# Reading a nanobody interface on a DUF192 protein

The starting design is a nanobody that sits against a mostly loop-built surface of its target, a DUF192 domain-containing protein from Alcaligenaceae. Its third binding loop, CDR3, makes most of the contact, with CDR1 and CDR2 alongside. All structures and binding effects described here are computed, not measured.

Target sequence: MGGHPVQAEYAATPEALREGLMHRTALAADAGMLFELGEPDIHCFWMKNTLIPLSIAFIGRDGRIVDIQDMQPRSLEPHCPTAPATQALEMNQGWFARAGVRAGDRVTR

Starting nanobody: QLQLVESGGGLVQAGGSMRLSCAASRNTANFLVGWHRQAPGKQRELVAKIYETEIEYADSVKGRFTISRDNTKNTVYLQMNSLKVEDTAVYYCAAFDADELRLYWGQGTQVTVSS

Residues are numbered sequentially along each chain, not by an antibody scheme. The binder's L32, Y51, F96 and A98 gather around target W46, while its D99 and R102 form salt bridges with target R18 and D41, respectively. Each trial makes one or more swaps in the parent sequence, meaning the best binder design so far.

## CDR3 and the surface around target W46

What does L101F do in CDR3? It is expected to make a stronger binder, and it enters the parent sequence. Leucine packs against target H43 and F45, with a backbone hydrogen bond to C44. Phenylalanine keeps these and adds packing on target L17, L37 and C44, apparently filling a largely hydrophobic pocket.

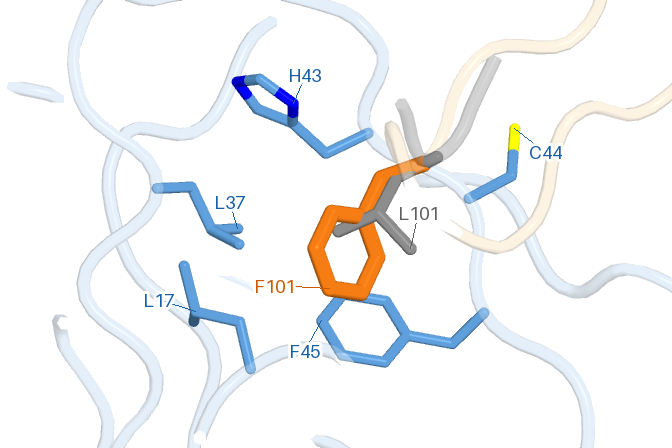
L101F beside target L17, L37, H43, C44 and F45, with the old side chain gray, the new one orange and target residues blue. In every panel, a dashed line is a polar contact in that particular model; only those that persist from model to model count as bonds in the text.

What happens with L32M in CDR1 and E54F in CDR2? A weaker binder is expected. Methionine lies against target W46 and P78, as leucine does. E54 only grazes target L76, and its replacement finds no lasting contact. Neither swap adds packing, but the contacts do not show which is responsible.

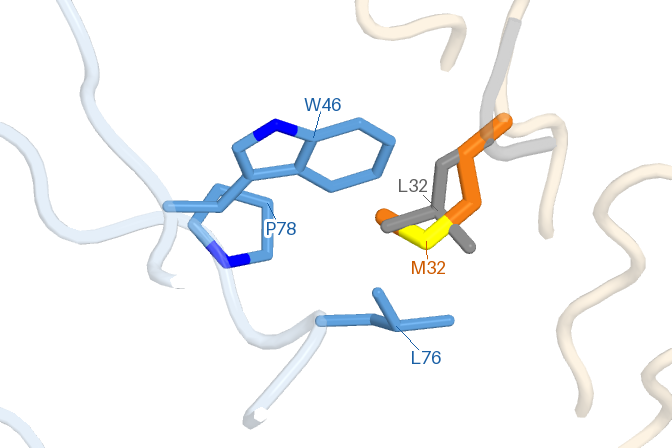
L32M beside target W46, L76 and P78.

How does F101S fare? This variant is expected to be a much weaker binder. Serine keeps the backbone bond to target C44 but packs only on H43, giving up the rest of the pocket. Side-chain packing therefore seems central to this position's value.

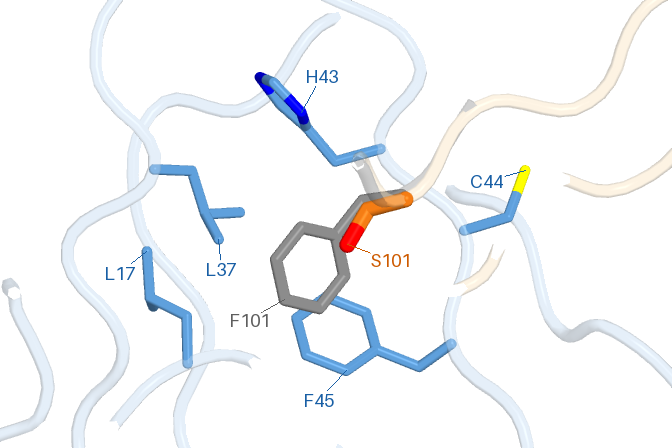
F101S beside target L17, L37, H43, C44 and F45.

What about A98I? It is expected to give a far weaker binder. Both side chains rest on target W46, but binder F101 loses target L37, even as binder E54 gains a salt bridge to target K48. The branched isoleucine may nudge CDR3 out of position.

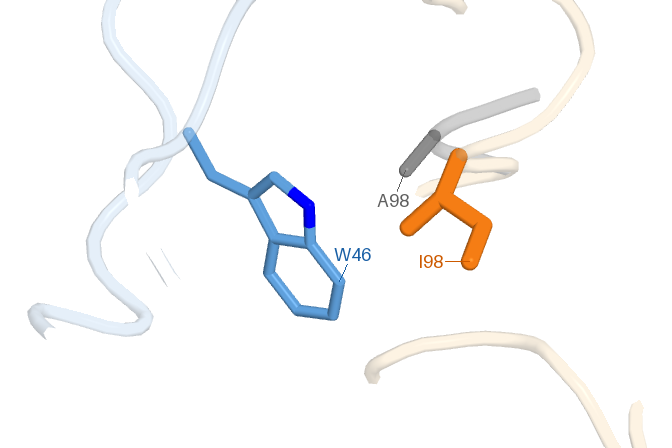
A98I beside target W46.

What comes of E100R with R102K? The pair is expected to yield a stronger binder, and both swaps are carried forward. E100 has no steady contact, whereas arginine brushes target H43. Lysine at 102 preserves the salt bridge to target D41. Added positive charge near that aspartate may help, though the contacts offer no clear explanation.

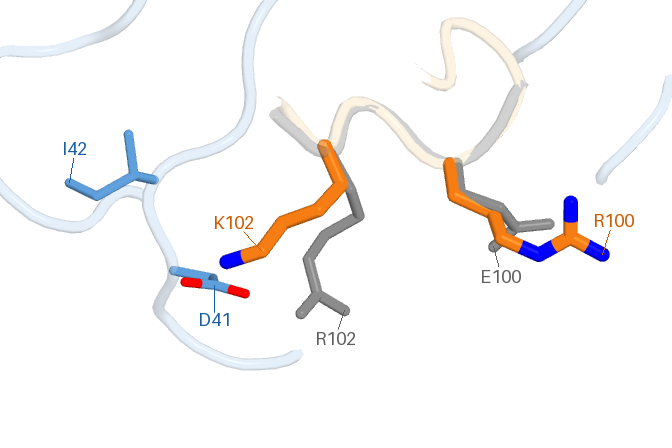
E100R and R102K with target D41 and I42.

How do Y51A and D99E act together? The result is expected to be a weaker binder. Tyrosine covers target W46, K48 and L76, while alanine hardly reaches L76. Glutamate at 99 still lies against target R18 but lacks aspartate's salt bridge. Either loss could matter.

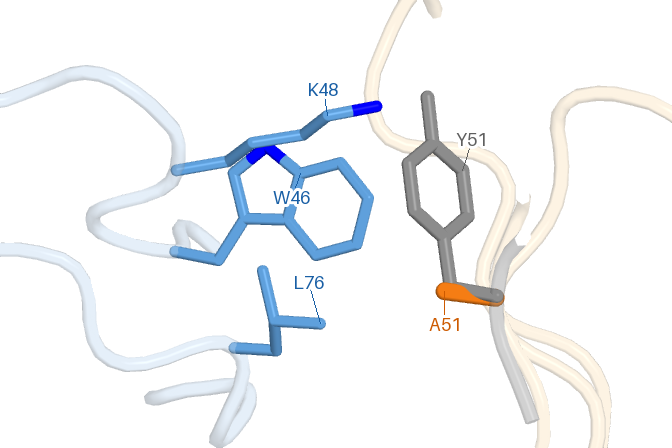
Y51A beside target W46, K48 and L76.

What is the effect of K102A? Predicted binding is about the same, and the parent sequence keeps lysine. Alanine gives up the salt bridge to target D41 and makes no steady contact in return. That bridge seems to contribute little, as is common for charge pairs exposed to water.

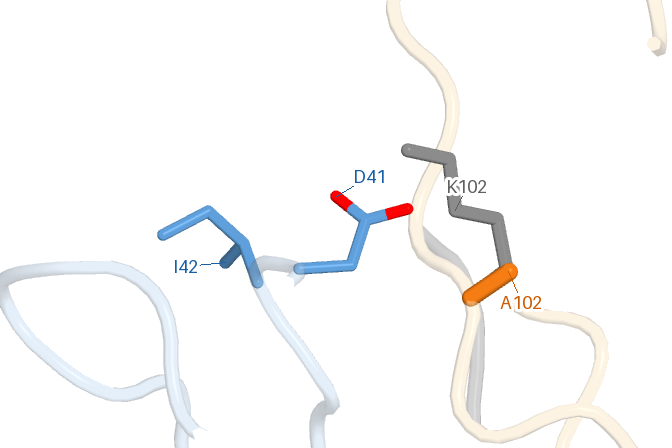
K102A with target D41 and I42.

What if F101L restores the original leucine? The design is expected to be a weaker binder. The backbone bond survives, but packing on target L17, L37 and C44 disappears. This mirrors the first trial, so the ring's predicted advantage holds with new neighbors at 100 and 102.

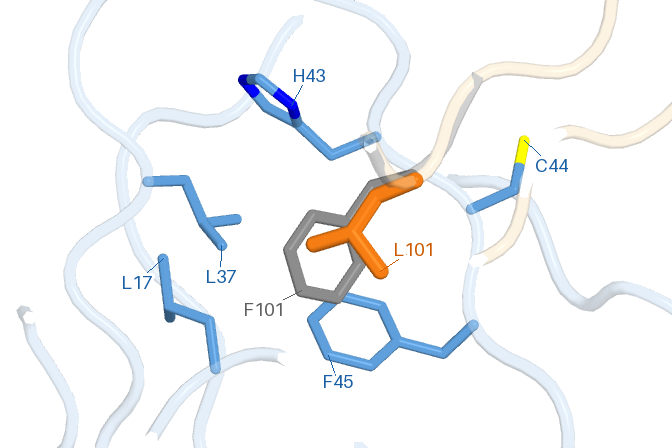
F101L beside target L17, L37, H43, C44 and F45.

## The hydrophobic contacts of CDR1 and CDR3

How does the interface respond to L32W with F96W? A much weaker binder is expected. In the parent sequence, L32 and F96 share target W46 and P78; with both replaced, the nanobody cannot be placed reliably on the target. The tryptophans may crowd the same patch, but no dependable structure shows this.

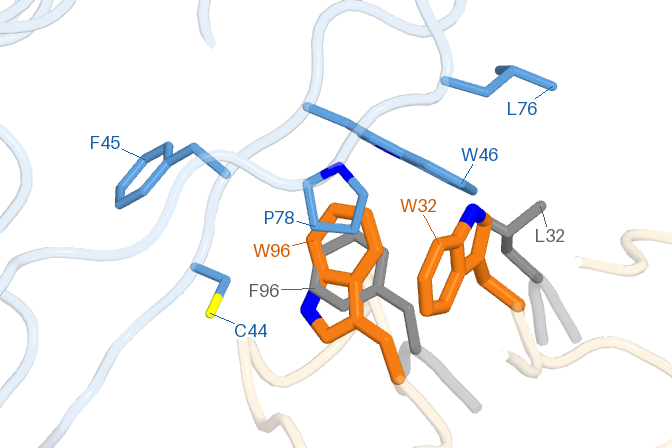
L32W and F96W with target C44, F45, W46, L76 and P78.

And L32W alone? It is expected to produce a weaker binder, by less than the pair does. Tryptophan meets the same target W46, L76 and P78 as leucine, and binder Y51 gains a hydrogen bond to target K48. The extra bulk may fit poorly, and the comparison suggests that F96W adds a cost in the paired trial.

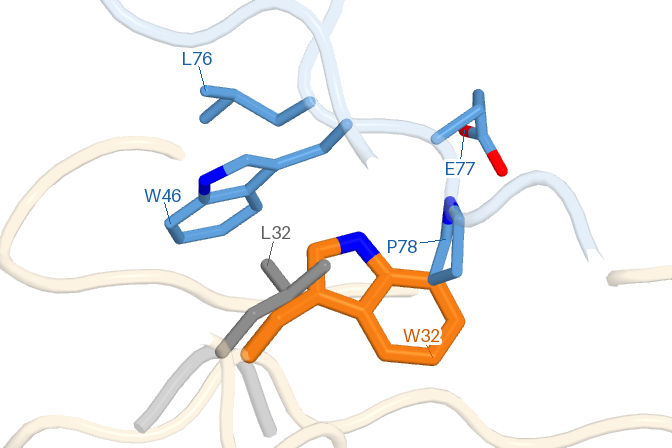
L32W beside target W46, L76, E77 and P78.

What does adding a hydroxyl through F101Y do? The variant is expected to be a weaker binder. Tyrosine retains all of phenylalanine's contacts and adds a hydrogen bond to the backbone of target L17. Taking the hydroxyl out of water may cost more than that bond repays.

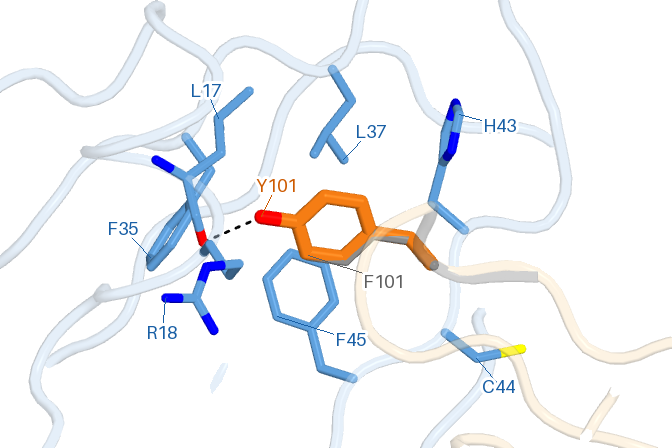
F101Y beside target L17, R18, F35, L37, H43, C44 and F45.

## CDR2 and the surface around target L76

How does K49V change things? It is expected to make a stronger binder and joins the parent sequence. Lysine only skims target L76 and E77, whereas valine packs on L76, plausibly a better match for that nonpolar side chain. Neighbors adjust too: binder framework residue L46 meets target E77, binder E54 forms a salt bridge with target K48, and binder E56 hydrogen-bonds to target S75. Binder Y51 lets go of target L76.

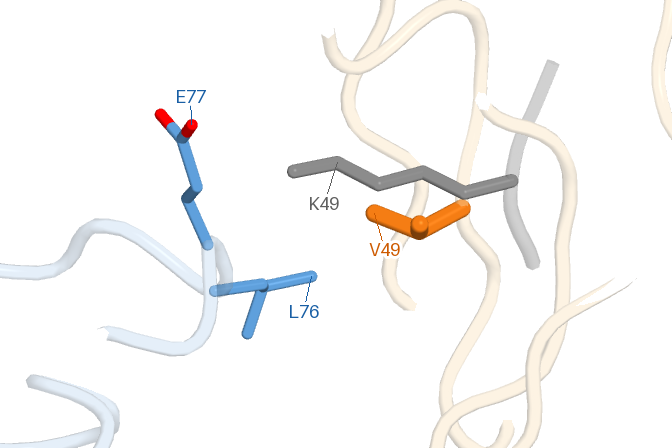
K49V beside target L76 and E77.

What does valine do in CDR1, as L32V? Here a weaker binder is expected. The shorter side chain keeps target W46 but loses L76 and P78, suggesting that leucine's reach matters. Elsewhere, binder Y51 and E56 gain packing on target L76 and S75, respectively, and binder K102 loses its salt bridge.

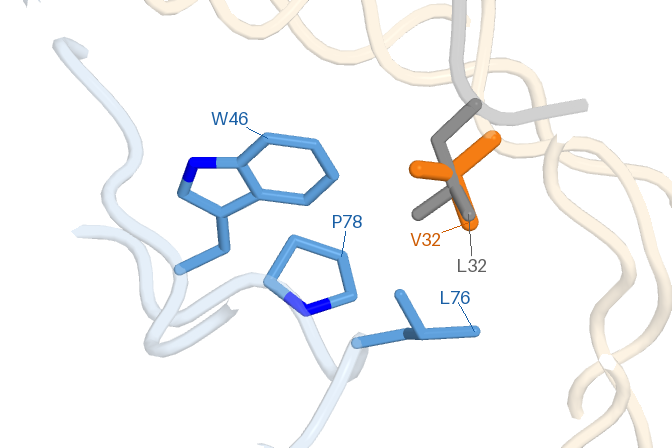
L32V beside target W46, L76 and P78.

What follows from E56S with F101H? Together they are expected to give a weaker binder. Serine removes a like-charge approach to target E77 but forfeits hydrogen bonds to target S75 and the L76 backbone. The more polar histidine bonds to the backbone of target L17 but loses L37. This trial cannot separate their effects.

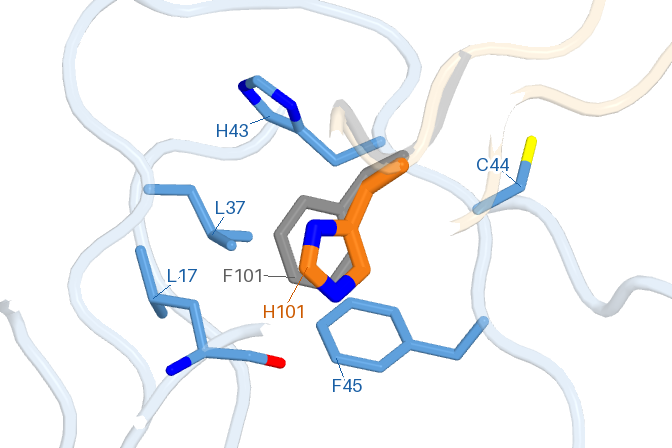
F101H beside target L17, L37, H43, C44 and F45.

How does Y51E compare with the parent sequence? It is expected to be a weaker binder. Glutamate still packs on target W46 and K48 and forms a salt bridge with K48, but binder E54 loses its own bridge to that lysine. The swap appears to trade one charge pair for another while sacrificing an aromatic ring.

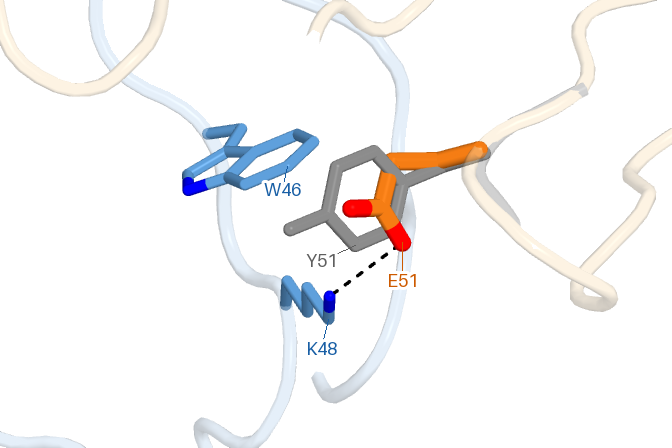
Y51E beside target W46 and K48.

What about V49Y together with D99E? A far weaker binder is expected. Tyrosine lies on target L76 as valine does, and glutamate this time keeps the salt bridge to target R18. However, binder L46 leaves target E77, and binder E56 loses its hydrogen bonds to target S75 and L76. The larger ring may displace these neighbors, though neither swap is tested alone.

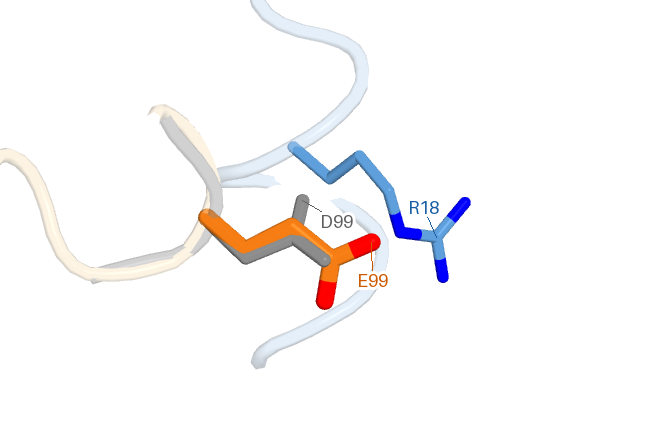
D99E beside target R18.

## The patch formed by target W46 and P78

What does F96M do? It is expected to make a much weaker binder. Methionine holds target W46 and P78 but loses C44 and F45. Binder F101 also leaves target L17 and L37 and picks up W46, suggesting that the ring at 96 helps seat the one at 101.

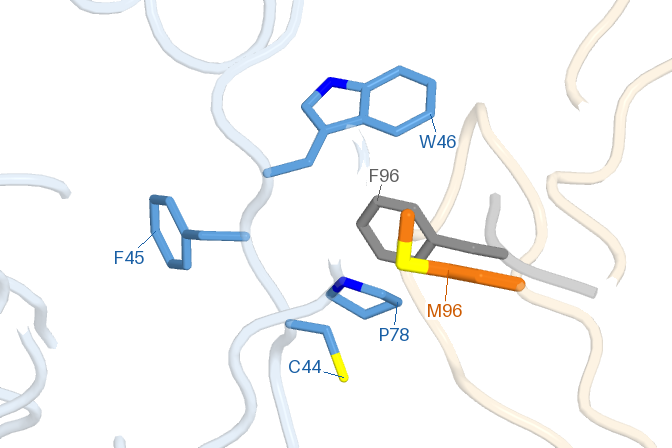
F96M beside target C44, F45, W46 and P78.

How does L32K fare? This design is expected to be a far weaker binder. Leucine packs against target W46, L76 and P78, while the lysine variant yields no trustworthy arrangement of the complex. A charge is probably costly on so nonpolar a surface.

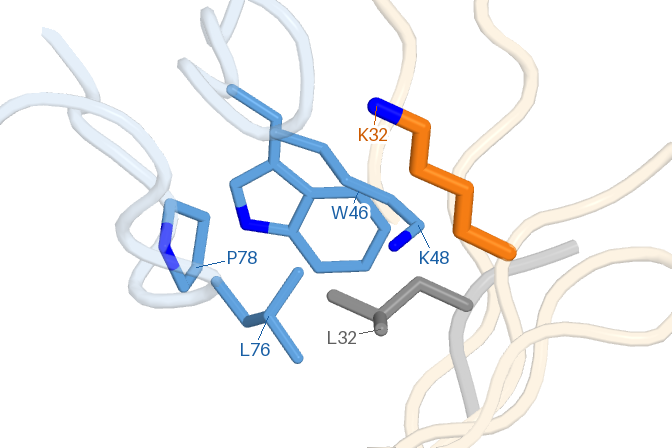
L32K with target W46, K48, L76 and P78.

What happens with F96L and R100T? A much weaker binder is expected. Leucine keeps only target C44, losing F45, W46 and P78, while threonine brushes target H43 as arginine does. Binder L103 leaves target P78 and C80, and binder N30 and Y51 hydrogen-bond to target R18, hinting that the nanobody shifts. The F96M result makes position 96 a plausible cause, but R100T may contribute.

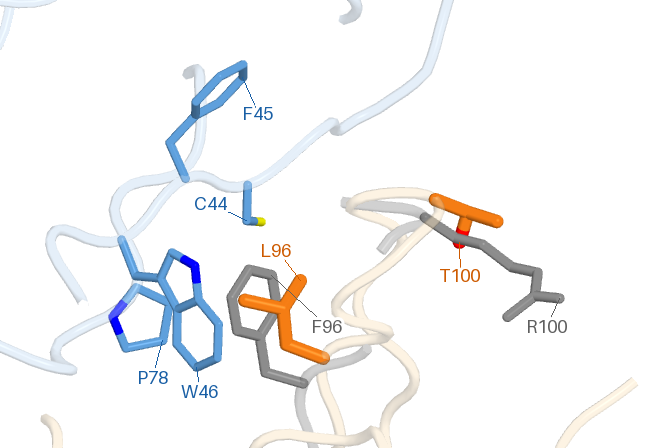
F96L and R100T with target C44, F45, W46 and P78.

## The interface as a whole

The best design carries K49V, E100R, L101F and R102K. It is expected to be a much stronger binder than the start, and its interface is predicted with confidence.

Final nanobody: QLQLVESGGGLVQAGGSMRLSCAASRNTANFLVGWHRQAPGKQRELVAVIYETEIEYADSVKGRFTISRDNTKNTVYLQMNSLKVEDTAVYYCAAFDADRFKLYWGQGTQVTVSS

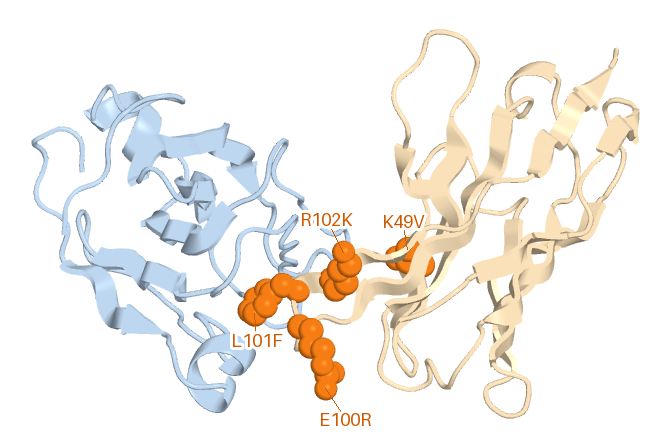
The final complex, with the target pale blue, the binder pale orange and side chains that differ from the start as orange spheres.

What does this target want from a binder? The predictions favor closely fitted hydrophobic side chains: phenylalanine at 101 reaching target L17 and L37, phenylalanine at 96 across target C44, F45, W46 and P78, and leucine at 32 spanning target W46, L76 and P78. Around these, they favor a small alanine at 98, an aromatic tyrosine at 51 and a compact valine at 49.

Among the polar positions, the favored design pairs binder D99 with target R18, binder E54 with target K48, and binder E56 with target S75, though no trial isolates their worth. Binder R100 and K102 are favored as a pair, yet the salt bridge from 102 appears dispensable. The predictions disfavor extra bulk at 32 or 98, a shorter or charged side chain at 32, loss of the ring at 51 or 96, and smaller or more polar residues at 101, even those that add a hydrogen bond.